Mutations in a nanobody directed at the Salmonella enterica large repetitive protein

The site considered here, on the large repetitive protein of Salmonella enterica, offers few charges and no aromatic side chains. A binder must recognize strands and loops made largely of threonine, glycine, proline and aliphatic residues. All structures and binding outcomes below are computed predictions, not measurements.

Target sequence, possibly a single domain: MPKNVVISEDGASISGTAEPGSAITIATPDGTPLGSGKADGEGHFTLPLVPAQTNGEQVTVTATDSANNVSPPTTAQAPRYHRPG

Starting nanobody: QVQLQESGGGLVQAGGSLRLSCAASGRTSNIFAMGWFRQAPGTEREFVAAIFLLGGPTYYADSVKGRFTISIDKAKNTVYLQMNSLKPEDTAVYYCAAHEYDDGGELIIYWGQGTQVTVSS

Predicted complex (target, then binder):
């Protein structure tokens, strides 16, 4: 399961750790895709989020290993500090 | 760039079924997810279903869970939406979407032109 999942202060990226080489899926709680990539050989991932999440939104992060075992989801919450301009 | 071509829409009676298809062509190697959105008159476009090409769960809006199934043929870059037990509330234009990272690492969403699904009571 993904750990230490953090959305950046600008809401434009998400990082954390998971099983090395696993496929990382990032989506809204209802399932809208926000990003995807792979954890590196040390299990780290940093992926862009589109659109950026700046209004306290929750996102769901899963990791899927090469045997197609899908992790339980980890929820992360975006910052709620964005101001106009 | 990516082109999306939807097909399979039409008129069906409530309780019926339709299968939508969406074929992606062009520079498709960076697509990481495909899905379906829908928009009824006077509403905003809403999420229906998504599938991730690198692996992971499929996702469904609560209003369609148990009735709709998304699937993909990765060799053809074609996503399908099997719609069963259709209700008048499912009447909408259904749009295919493809999500990719471009060569510069920026995220791009491509949209099809939409296919009309009409469910009569």
């Amino acid at each position: 399961m993904p750990k230490n999942v953090v959305i950046s202060e600008d809401g434009a990226s998400i990082s954390g750790t998971a099983e090395p080489g696993s496929a990382i899926t990032i989506a809204t709680p209802d399932g809208t895709p926000l990003g995807s990539g792979k954890a590196d050989g040390e299990g780290h991932f940093t992926l862009p989020l589109v659109p950026a999440q700046t209004n306290g939104e929750q996102v769901t992060v899963t990791a899927t290993d090469s045997a197609n075992n899908v992790s339980p989801p980890t929820t992360a919450q975006a910052p709620r500090y964005h101001r106009p301009g | 760039q990516v082109q999306l071509q939807e097909s399979g829409g039409g008129l069906v009676q409530a309780g019926g079924s339709l299968r939508l298809s969406c074929a992606a062509s062009g520079r498709t190697s960076n697509i990481f997810a495909m899905g379906w959105f829908r928009q009824a008159p006077g509403t905003e476009r809403e999420f229906v279903a998504a599938i991730f090409l690198l692996g992971g769960p499929t996702y469904y809006a609560d209003s369609v869970k148990g009735r709709f199934t998304i699937s993909i043929d990765k060799a053809k870059n074609t996503v399908y939406l099997q719609m069963n037990s259709l209700k008048p509330e499912d009447t909408a234009v259904y749009y295919c979407a493809a999500h990719e990272y471009d060569d510069g690492g920026e995220l791009i969403i491509y949209w099809g032109q939409g296919t009309q699904v009409t469910v009569s009571s």

Numbering is sequential along each chain and follows no antibody scheme. Mutated residues always belong to the binder, and the residues they contact belong to the target. Each step modifies the running best, initially the starting nanobody.

Step 1. Phe52Arg+Tyr101Glu replaces aromatic residues with charged ones. In CDR2, Phe52 rests against target Thr25, Pro33 and Ser36; in CDR3, Tyr101 meets Pro48 and hydrogen-bonds to the Ser36 backbone. The variant is predicted to bind far less avidly than the running best. No reliable pose emerges, possibly because the charges are costly to bury without partners.

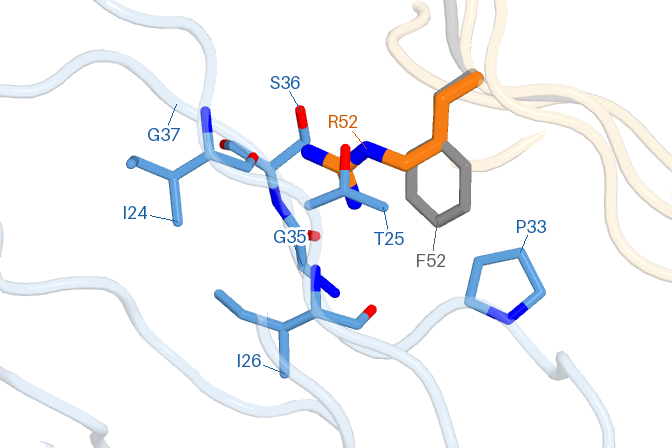
Phe52Arg laid onto the earlier pose, with the old side chain gray, the new one orange, and target residues including Thr25, Pro33 and Ser36 blue. The close-ups each come from a single predicted structure, whose polar contacts are dashed; some don't hold up in repeat predictions, and the text doesn't count them.

Step 2. Ala50Ser+Gly105His changes a CDR2 alanine lying against target Pro33 and a CDR3 glycine grazing Pro48. Relative to the running best, the pair makes a better predicted binder, and both mutations are carried forward. Ser50 keeps Pro33 and adds a hydrogen bond to the Gly31 backbone. His105 only brushes target Val50, which binder Tyr101 now also contacts. The new bond is a plausible cause, although neither mutation is tested alone.

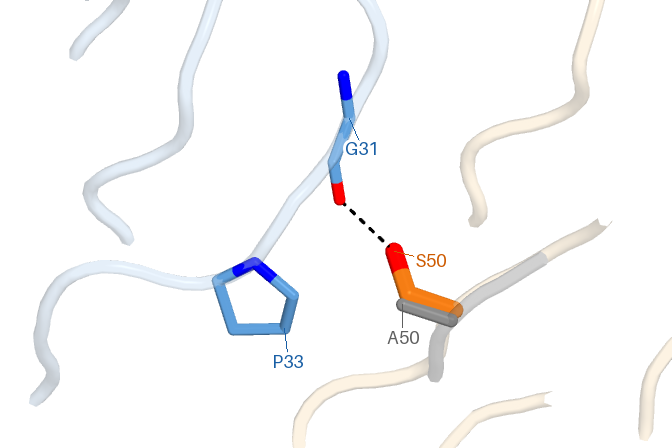
Ala50Ser beside target Gly31 and Pro33.

Step 3. Ser50Ala+Tyr101Glu alters the serine bonded to target Gly31 and the tyrosine, which now contacts Gly35, Pro48 and Val50 and hydrogen-bonds to the Ser36 and Pro48 backbones. Modelled binding is looser than for the running best. Ala50 retains only Pro33, and Glu101 only Pro48. Loss of the backbone bonds at both positions probably contributes.

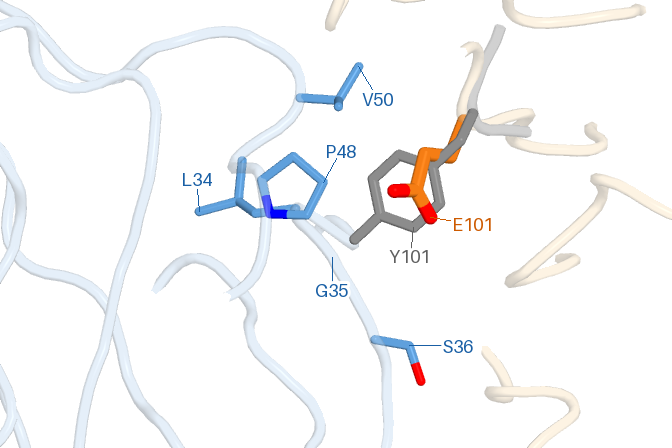
Tyr101Glu with target Ser36, Pro48 and Val50.

Step 4. Tyr59His+Tyr101Pro changes a CDR2 tyrosine lying over target Ala27 and Gly31, together with the tyrosine bridging Ser36 and Pro48. This variant is expected to bind less avidly than the running best. His59 keeps Gly31 but loses Ala27, and Pro101 scarcely reaches Val50. Proline can donate no hydrogen bond and lacks the reach of tyrosine, which may explain part of the decline.

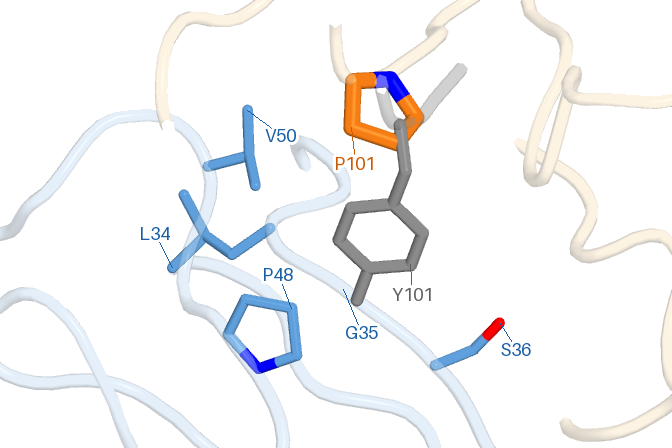
Tyr101Pro near target Gly35, Pro48 and Val50.

Step 5. Tyr59Phe+Tyr101Ile removes the hydroxyl from the ring at target Ala27 and Gly31 and substitutes a branched chain for the ring at Gly35, Pro48 and Val50. The result is a poorer predicted binder than the running best. Phe59 preserves its contacts, whereas Ile101 holds only Val50. This points to position 101, where hydrophobicity alone seems insufficient.

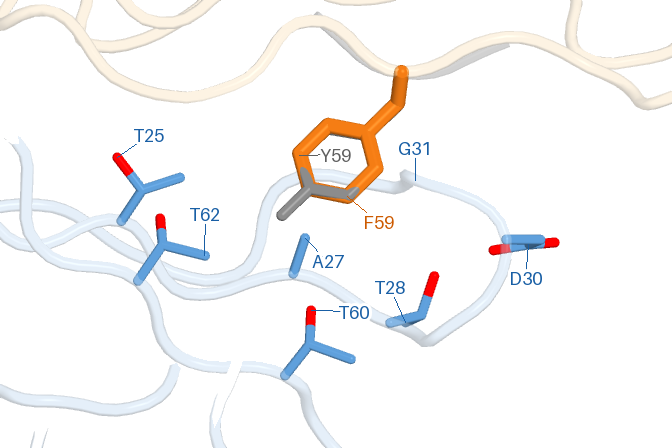
Tyr59Phe with target Ala27, Gly31 and their neighbors.

Step 6. Ser50Asn+Phe52Trp enlarges the serine bonded to target Gly31 and the phenylalanine now covering Thr25, Ala27, Pro33 and Ser36. Computed binding is far looser than for the running best. The variant cannot be placed with confidence. Both original residues meet target Pro33, so crowding there is a reasonable guess.

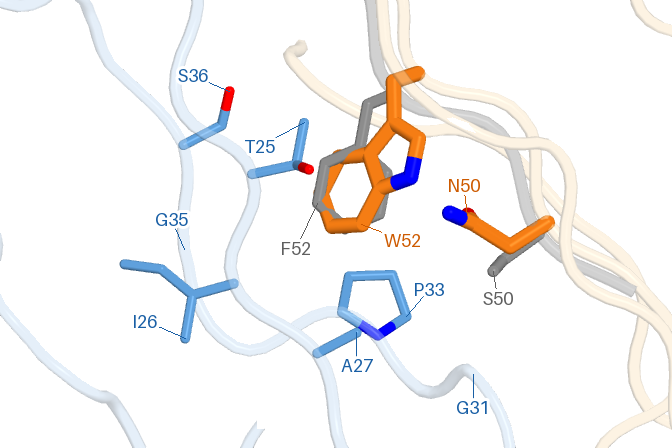
Ser50Asn+Phe52Trp around target Thr25, Gly31 and Pro33.

Step 7. Phe32Arg+His105Asn replaces a CDR1 ring lying along target Pro33, Leu34, Gly35 and Ser36, and the histidine at the edge of Val50. The variant is predicted to bind much less avidly than the running best. It has no dependable pose. Since His105 makes so little contact, exchanging the flat ring for a flexible cation is the likelier cause.

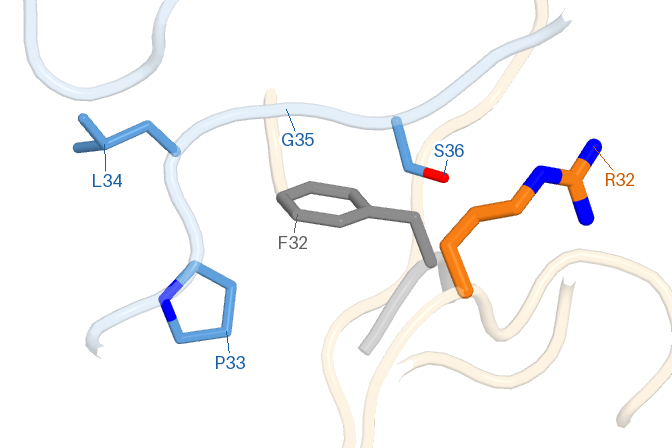
Phe32Arg alongside target Pro33 through Ser36.

Step 8. Phe32Gln+Gly55Ala changes the same ring and a CDR2 glycine that skims target Thr25 and Thr64. Relative to the running best, these mutations make a far poorer predicted binder. The pose is again uncertain. Even a neutral polar residue may be no substitute for Phe32, although the added methyl at position 55 could also disturb its loop.

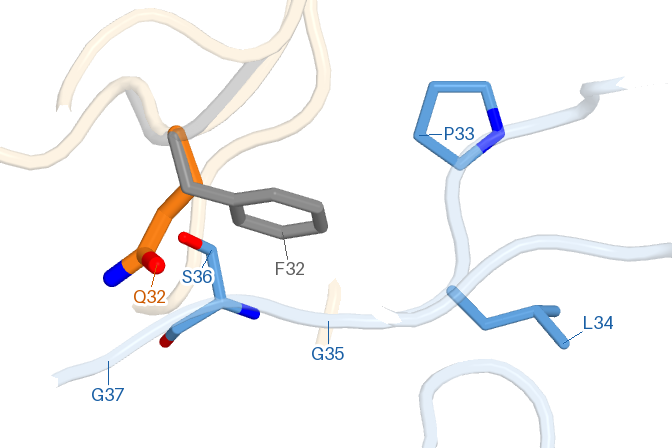
Phe32Gln laid onto the earlier pose, with target Pro33 through Gly37.

Step 9. Ser50Ala+Tyr101Ile replaces the serine bonded to target Gly31 and the tyrosine bonded to Ser36 and Pro48. The nanobody is modelled to bind more loosely than the running best. Ala50 stays against Pro33, while Ile101 only grazes Leu34, Gly35 and Val50. As in step 3, the missing backbone bonds offer a likely explanation.

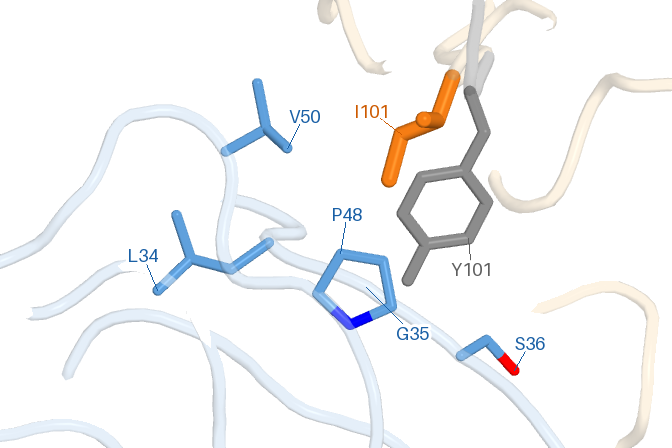
Tyr101Ile with target Leu34, Gly35, Pro48 and Val50.

Step 10. Phe52Tyr+His99Phe adds a hydroxyl to the ring over target Thr25, Ala27, Pro33 and Ser36 and changes a CDR3 histidine that also meets Pro33. The variant is expected to bind less avidly than the running best. Tyr52 gains a hydrogen bond to the Ile26 backbone but loses Ala27; Phe99 keeps Pro33. Elsewhere, binder Leu54 leaves Gly37, and binder Tyr101 and Leu107 leave Val50. The new bond may therefore come at the expense of the wider fit.

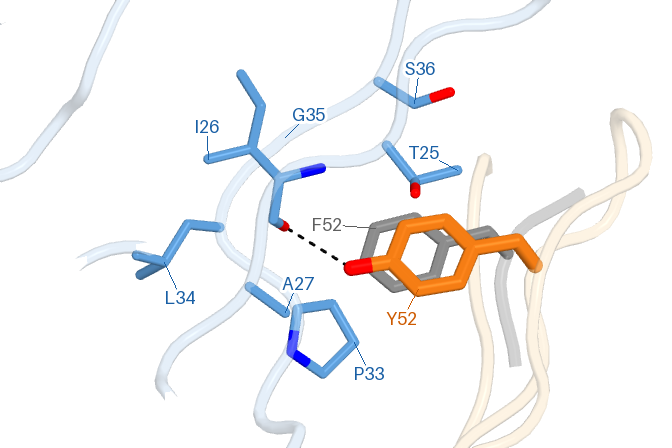
Phe52Tyr with target Thr25, Ile26, Ala27 and Pro33.

Step 11. Leu54Gly+Tyr59Phe removes a CDR2 side chain touching target Gly37 and the hydroxyl of the ring at Ala27 and Gly31. This makes a poorer predicted binder than the running best. Phe59 again keeps its partners, but Gly54 has no lasting contact. Binder Phe32, Phe52 and Tyr101 lose target Leu34, Ser36 and Val50, respectively, suggesting that the leucine helps seat the surrounding loops.

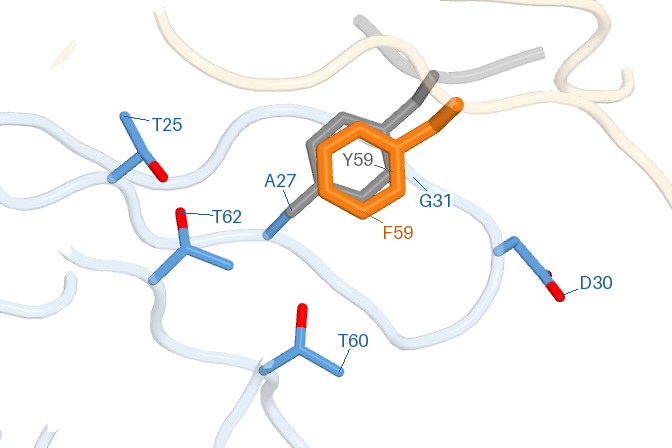
Tyr59Phe near target Ala27, Asp30 and Gly31.

Step 12. Pro57Ile+Leu107Ala changes a CDR2 proline against target Thr25, Thr62 and Val70 and shortens a CDR3 leucine against Val50. Predicted binding is tighter than for the running best, and both mutations are carried forward. Ile57 keeps Thr25 and Val70, Ala107 makes no persistent contact, and binder Leu54 gains Ala23. The mutated residues themselves lose partners, so their contacts do not explain the gain. Replacing proline may let CDR2 settle differently.

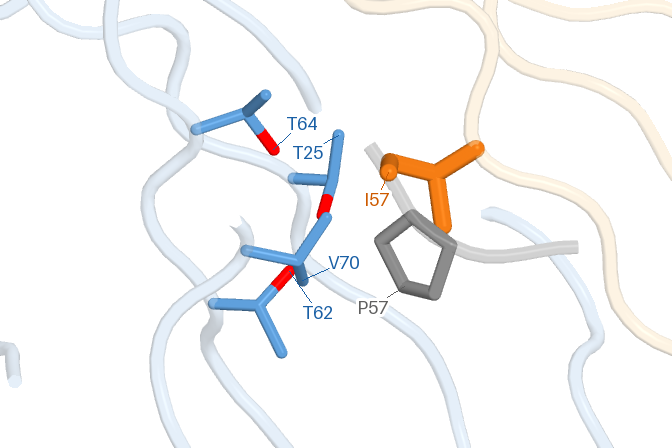
Pro57Ile with target Thr25, Thr62, Thr64 and Val70.

Step 13. Phe52Trp+Tyr101Lys enlarges the ring at target Thr25 and Pro33 and puts a cation in place of the tyrosine spanning Ser36 and Pro48. The variant is predicted to bind far less avidly than the running best. No trustworthy pose is found. Added bulk, loss of the tyrosine and an unpaired charge could each contribute.

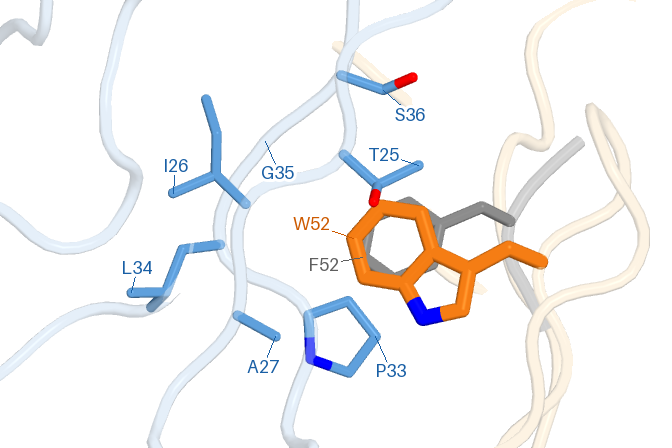
Phe52Trp with target Thr25, Ala27, Pro33 and Ser36.

Step 14. Ile57Pro+His105Gly restores starting residues where isoleucine contacts target Thr25 and Val70 and histidine now has no stable partner. Relative to the running best, the reversions make a poorer predicted binder. Pro57 meets Thr62 and Val70, and Gly105 brushes Pro48. Binder Phe32, Leu54 and Tyr101 lose target Pro33, Ala23 and Gly35, respectively. The Ala23 contact thus appears with Ile57 and disappears on its reversal, consistent with an effect on CDR2, though position 105 may also matter.

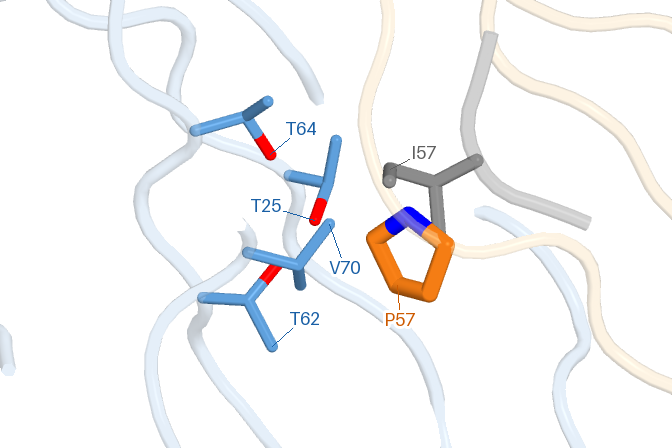
Ile57Pro near target Thr25, Thr62 and Val70.

Step 15. Ser50Ala+Phe52Trp trims the serine bonded to target Gly31 and enlarges the ring covering Thr25, Ala27, Pro33 and Ser36. Modelled binding is much looser than for the running best. Ala50 loses the Gly31 bond; Trp52 gives up Ser36 and hydrogen-bonds to the Gly35 backbone. These modest changes do not fully explain so large a decline, but every Trp52 variant fares very poorly, suggesting that the indole fits badly.

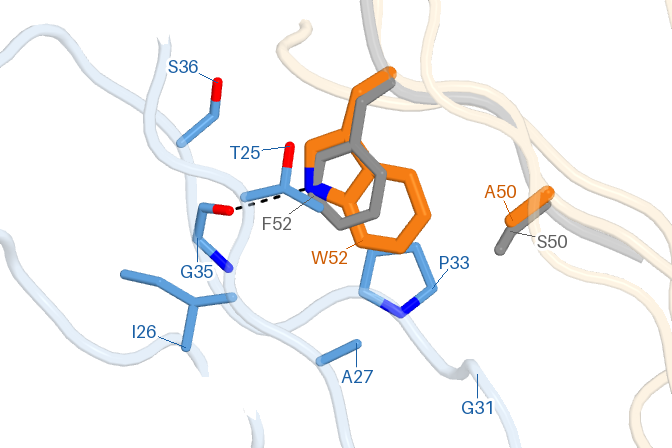
Ser50Ala+Phe52Trp with target Gly31, Pro33, Gly35 and Ser36.

Step 16. Tyr101Ile+Ala107Leu replaces the tyrosine bonded to target Ser36 and Pro48 and restores leucine where alanine has no regular partner. The variant is expected to bind far less avidly than the running best. Leu107 regains Val50, but Ile101 only skims Leu34, Gly35 and Pro48. The recovered contact apparently cannot make up for the tyrosine.

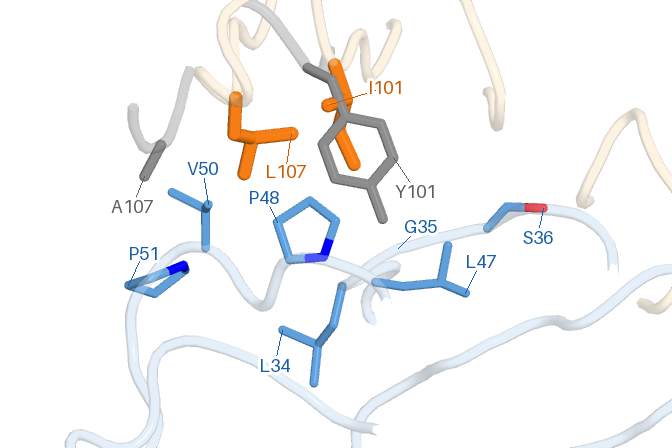
Tyr101Ile+Ala107Leu with target Gly35, Pro48 and Val50.

Step 17. Leu54Ile+Tyr101Val introduces beta-branched residues for the leucine now touching target Ala23, Gly37 and Lys38 and the tyrosine bridging Ser36 and Pro48. The pair makes a much poorer predicted binder than the running best. Ile54 has only glancing contact with Ala23, Thr25, Ser36 and Lys38, and Val101 retains only Val50. Branching close to the backbone probably leaves both with too little reach.

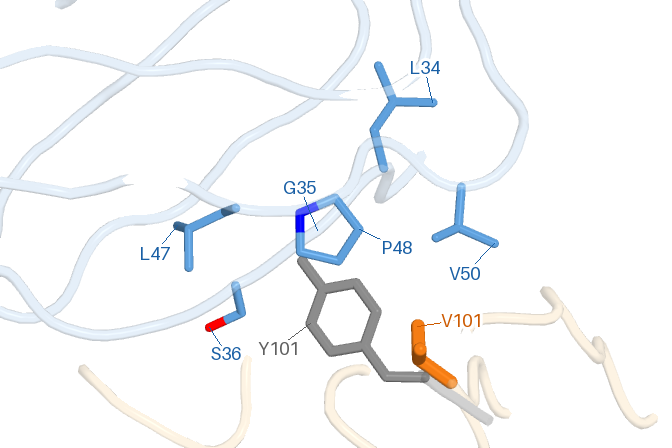
Tyr101Val near target Ser36, Pro48 and Val50.

Step 18. Ser50Val+Tyr101Arg changes the serine at target Gly31 and Pro33 and the ring against Gly35, Pro48 and Val50. Computed binding is far looser than for the running best. No convincing pose results. Valine lacks the serine hydroxyl, and arginine brings charge to a largely nonpolar patch, so either could be responsible.

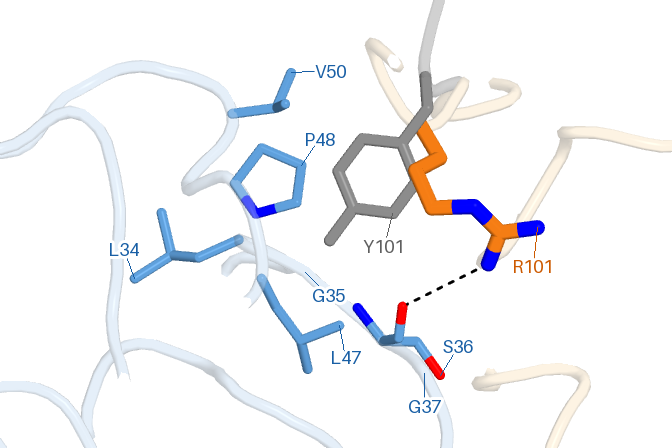
Tyr101Arg with target Gly35, Ser36, Pro48 and Val50.

Step 19. Ser50Gly+Ile57Thr removes the side chain bonded to target Gly31 and makes the residue against Thr25 and Val70 smaller and more polar. The variant is predicted to bind far less avidly than the running best. Its placement is unresolved, so a lost hydrogen bond and weaker nonpolar contact remain conjectures.

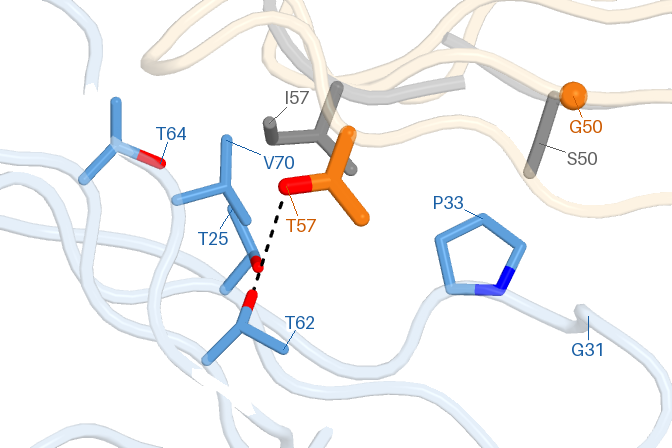
Ser50Gly+Ile57Thr with target Thr25, Gly31, Pro33 and Val70.

The overall best design comes from step 12 and carries Ala50Ser+Pro57Ile+Gly105His+Leu107Ala. It is predicted to bind far better than the starting nanobody, with moderate confidence in the modelled interface.

Final nanobody: QVQLQESGGGLVQAGGSLRLSCAASGRTSNIFAMGWFRQAPGTEREFVASIFLLGGITYYADSVKGRFTISIDKAKNTVYLQMNSLKPEDTAVYYCAAHEYDDGHEAIIYWGQGTQVTVSS

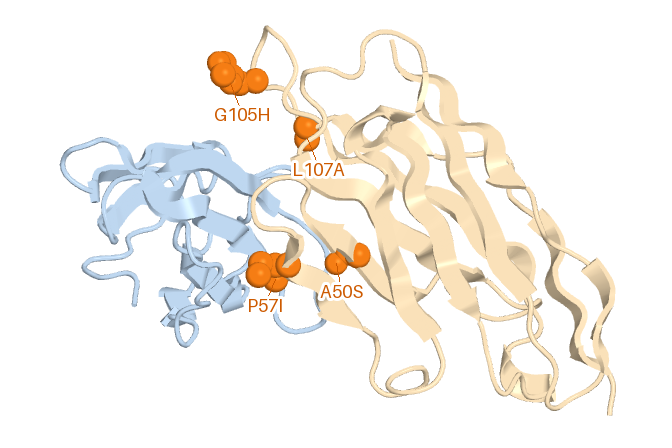
The whole final complex, with the target pale blue, the binder pale orange and side chains that differ from the start as orange spheres.

The predictions favor a binder that lays aromatic rings over the target's small residues and hydrogen-bonds to its exposed backbone. Target Pro33 is central, surrounded by binder Phe32, Ala33, Ser50, Phe52 and His99, while framework Phe47 covers target Asp30 through Thr32. Phenylalanine is favored at binder positions 32 and 52, and tyrosine at 101, where it combines ring contact with bonds to the target Ser36 and Pro48 backbones.

Around this core, the predictions favor a small hydroxyl side chain at binder position 50, leucine at 54 and isoleucine at 57. A six-membered ring at 59 preserves contact with target Ala27 and Gly31. Binder His105 and Ala107 make no sustained contact, and their contribution is uncertain.

The changes to avoid appear to be charge at positions 32, 52 or 101, glutamine at 32, tryptophan at 52, nonaromatic residues at 101, and glycine at 50 or 54. Because every step changes a pair of residues, each of these preferences is an inference from contacts and recurring patterns.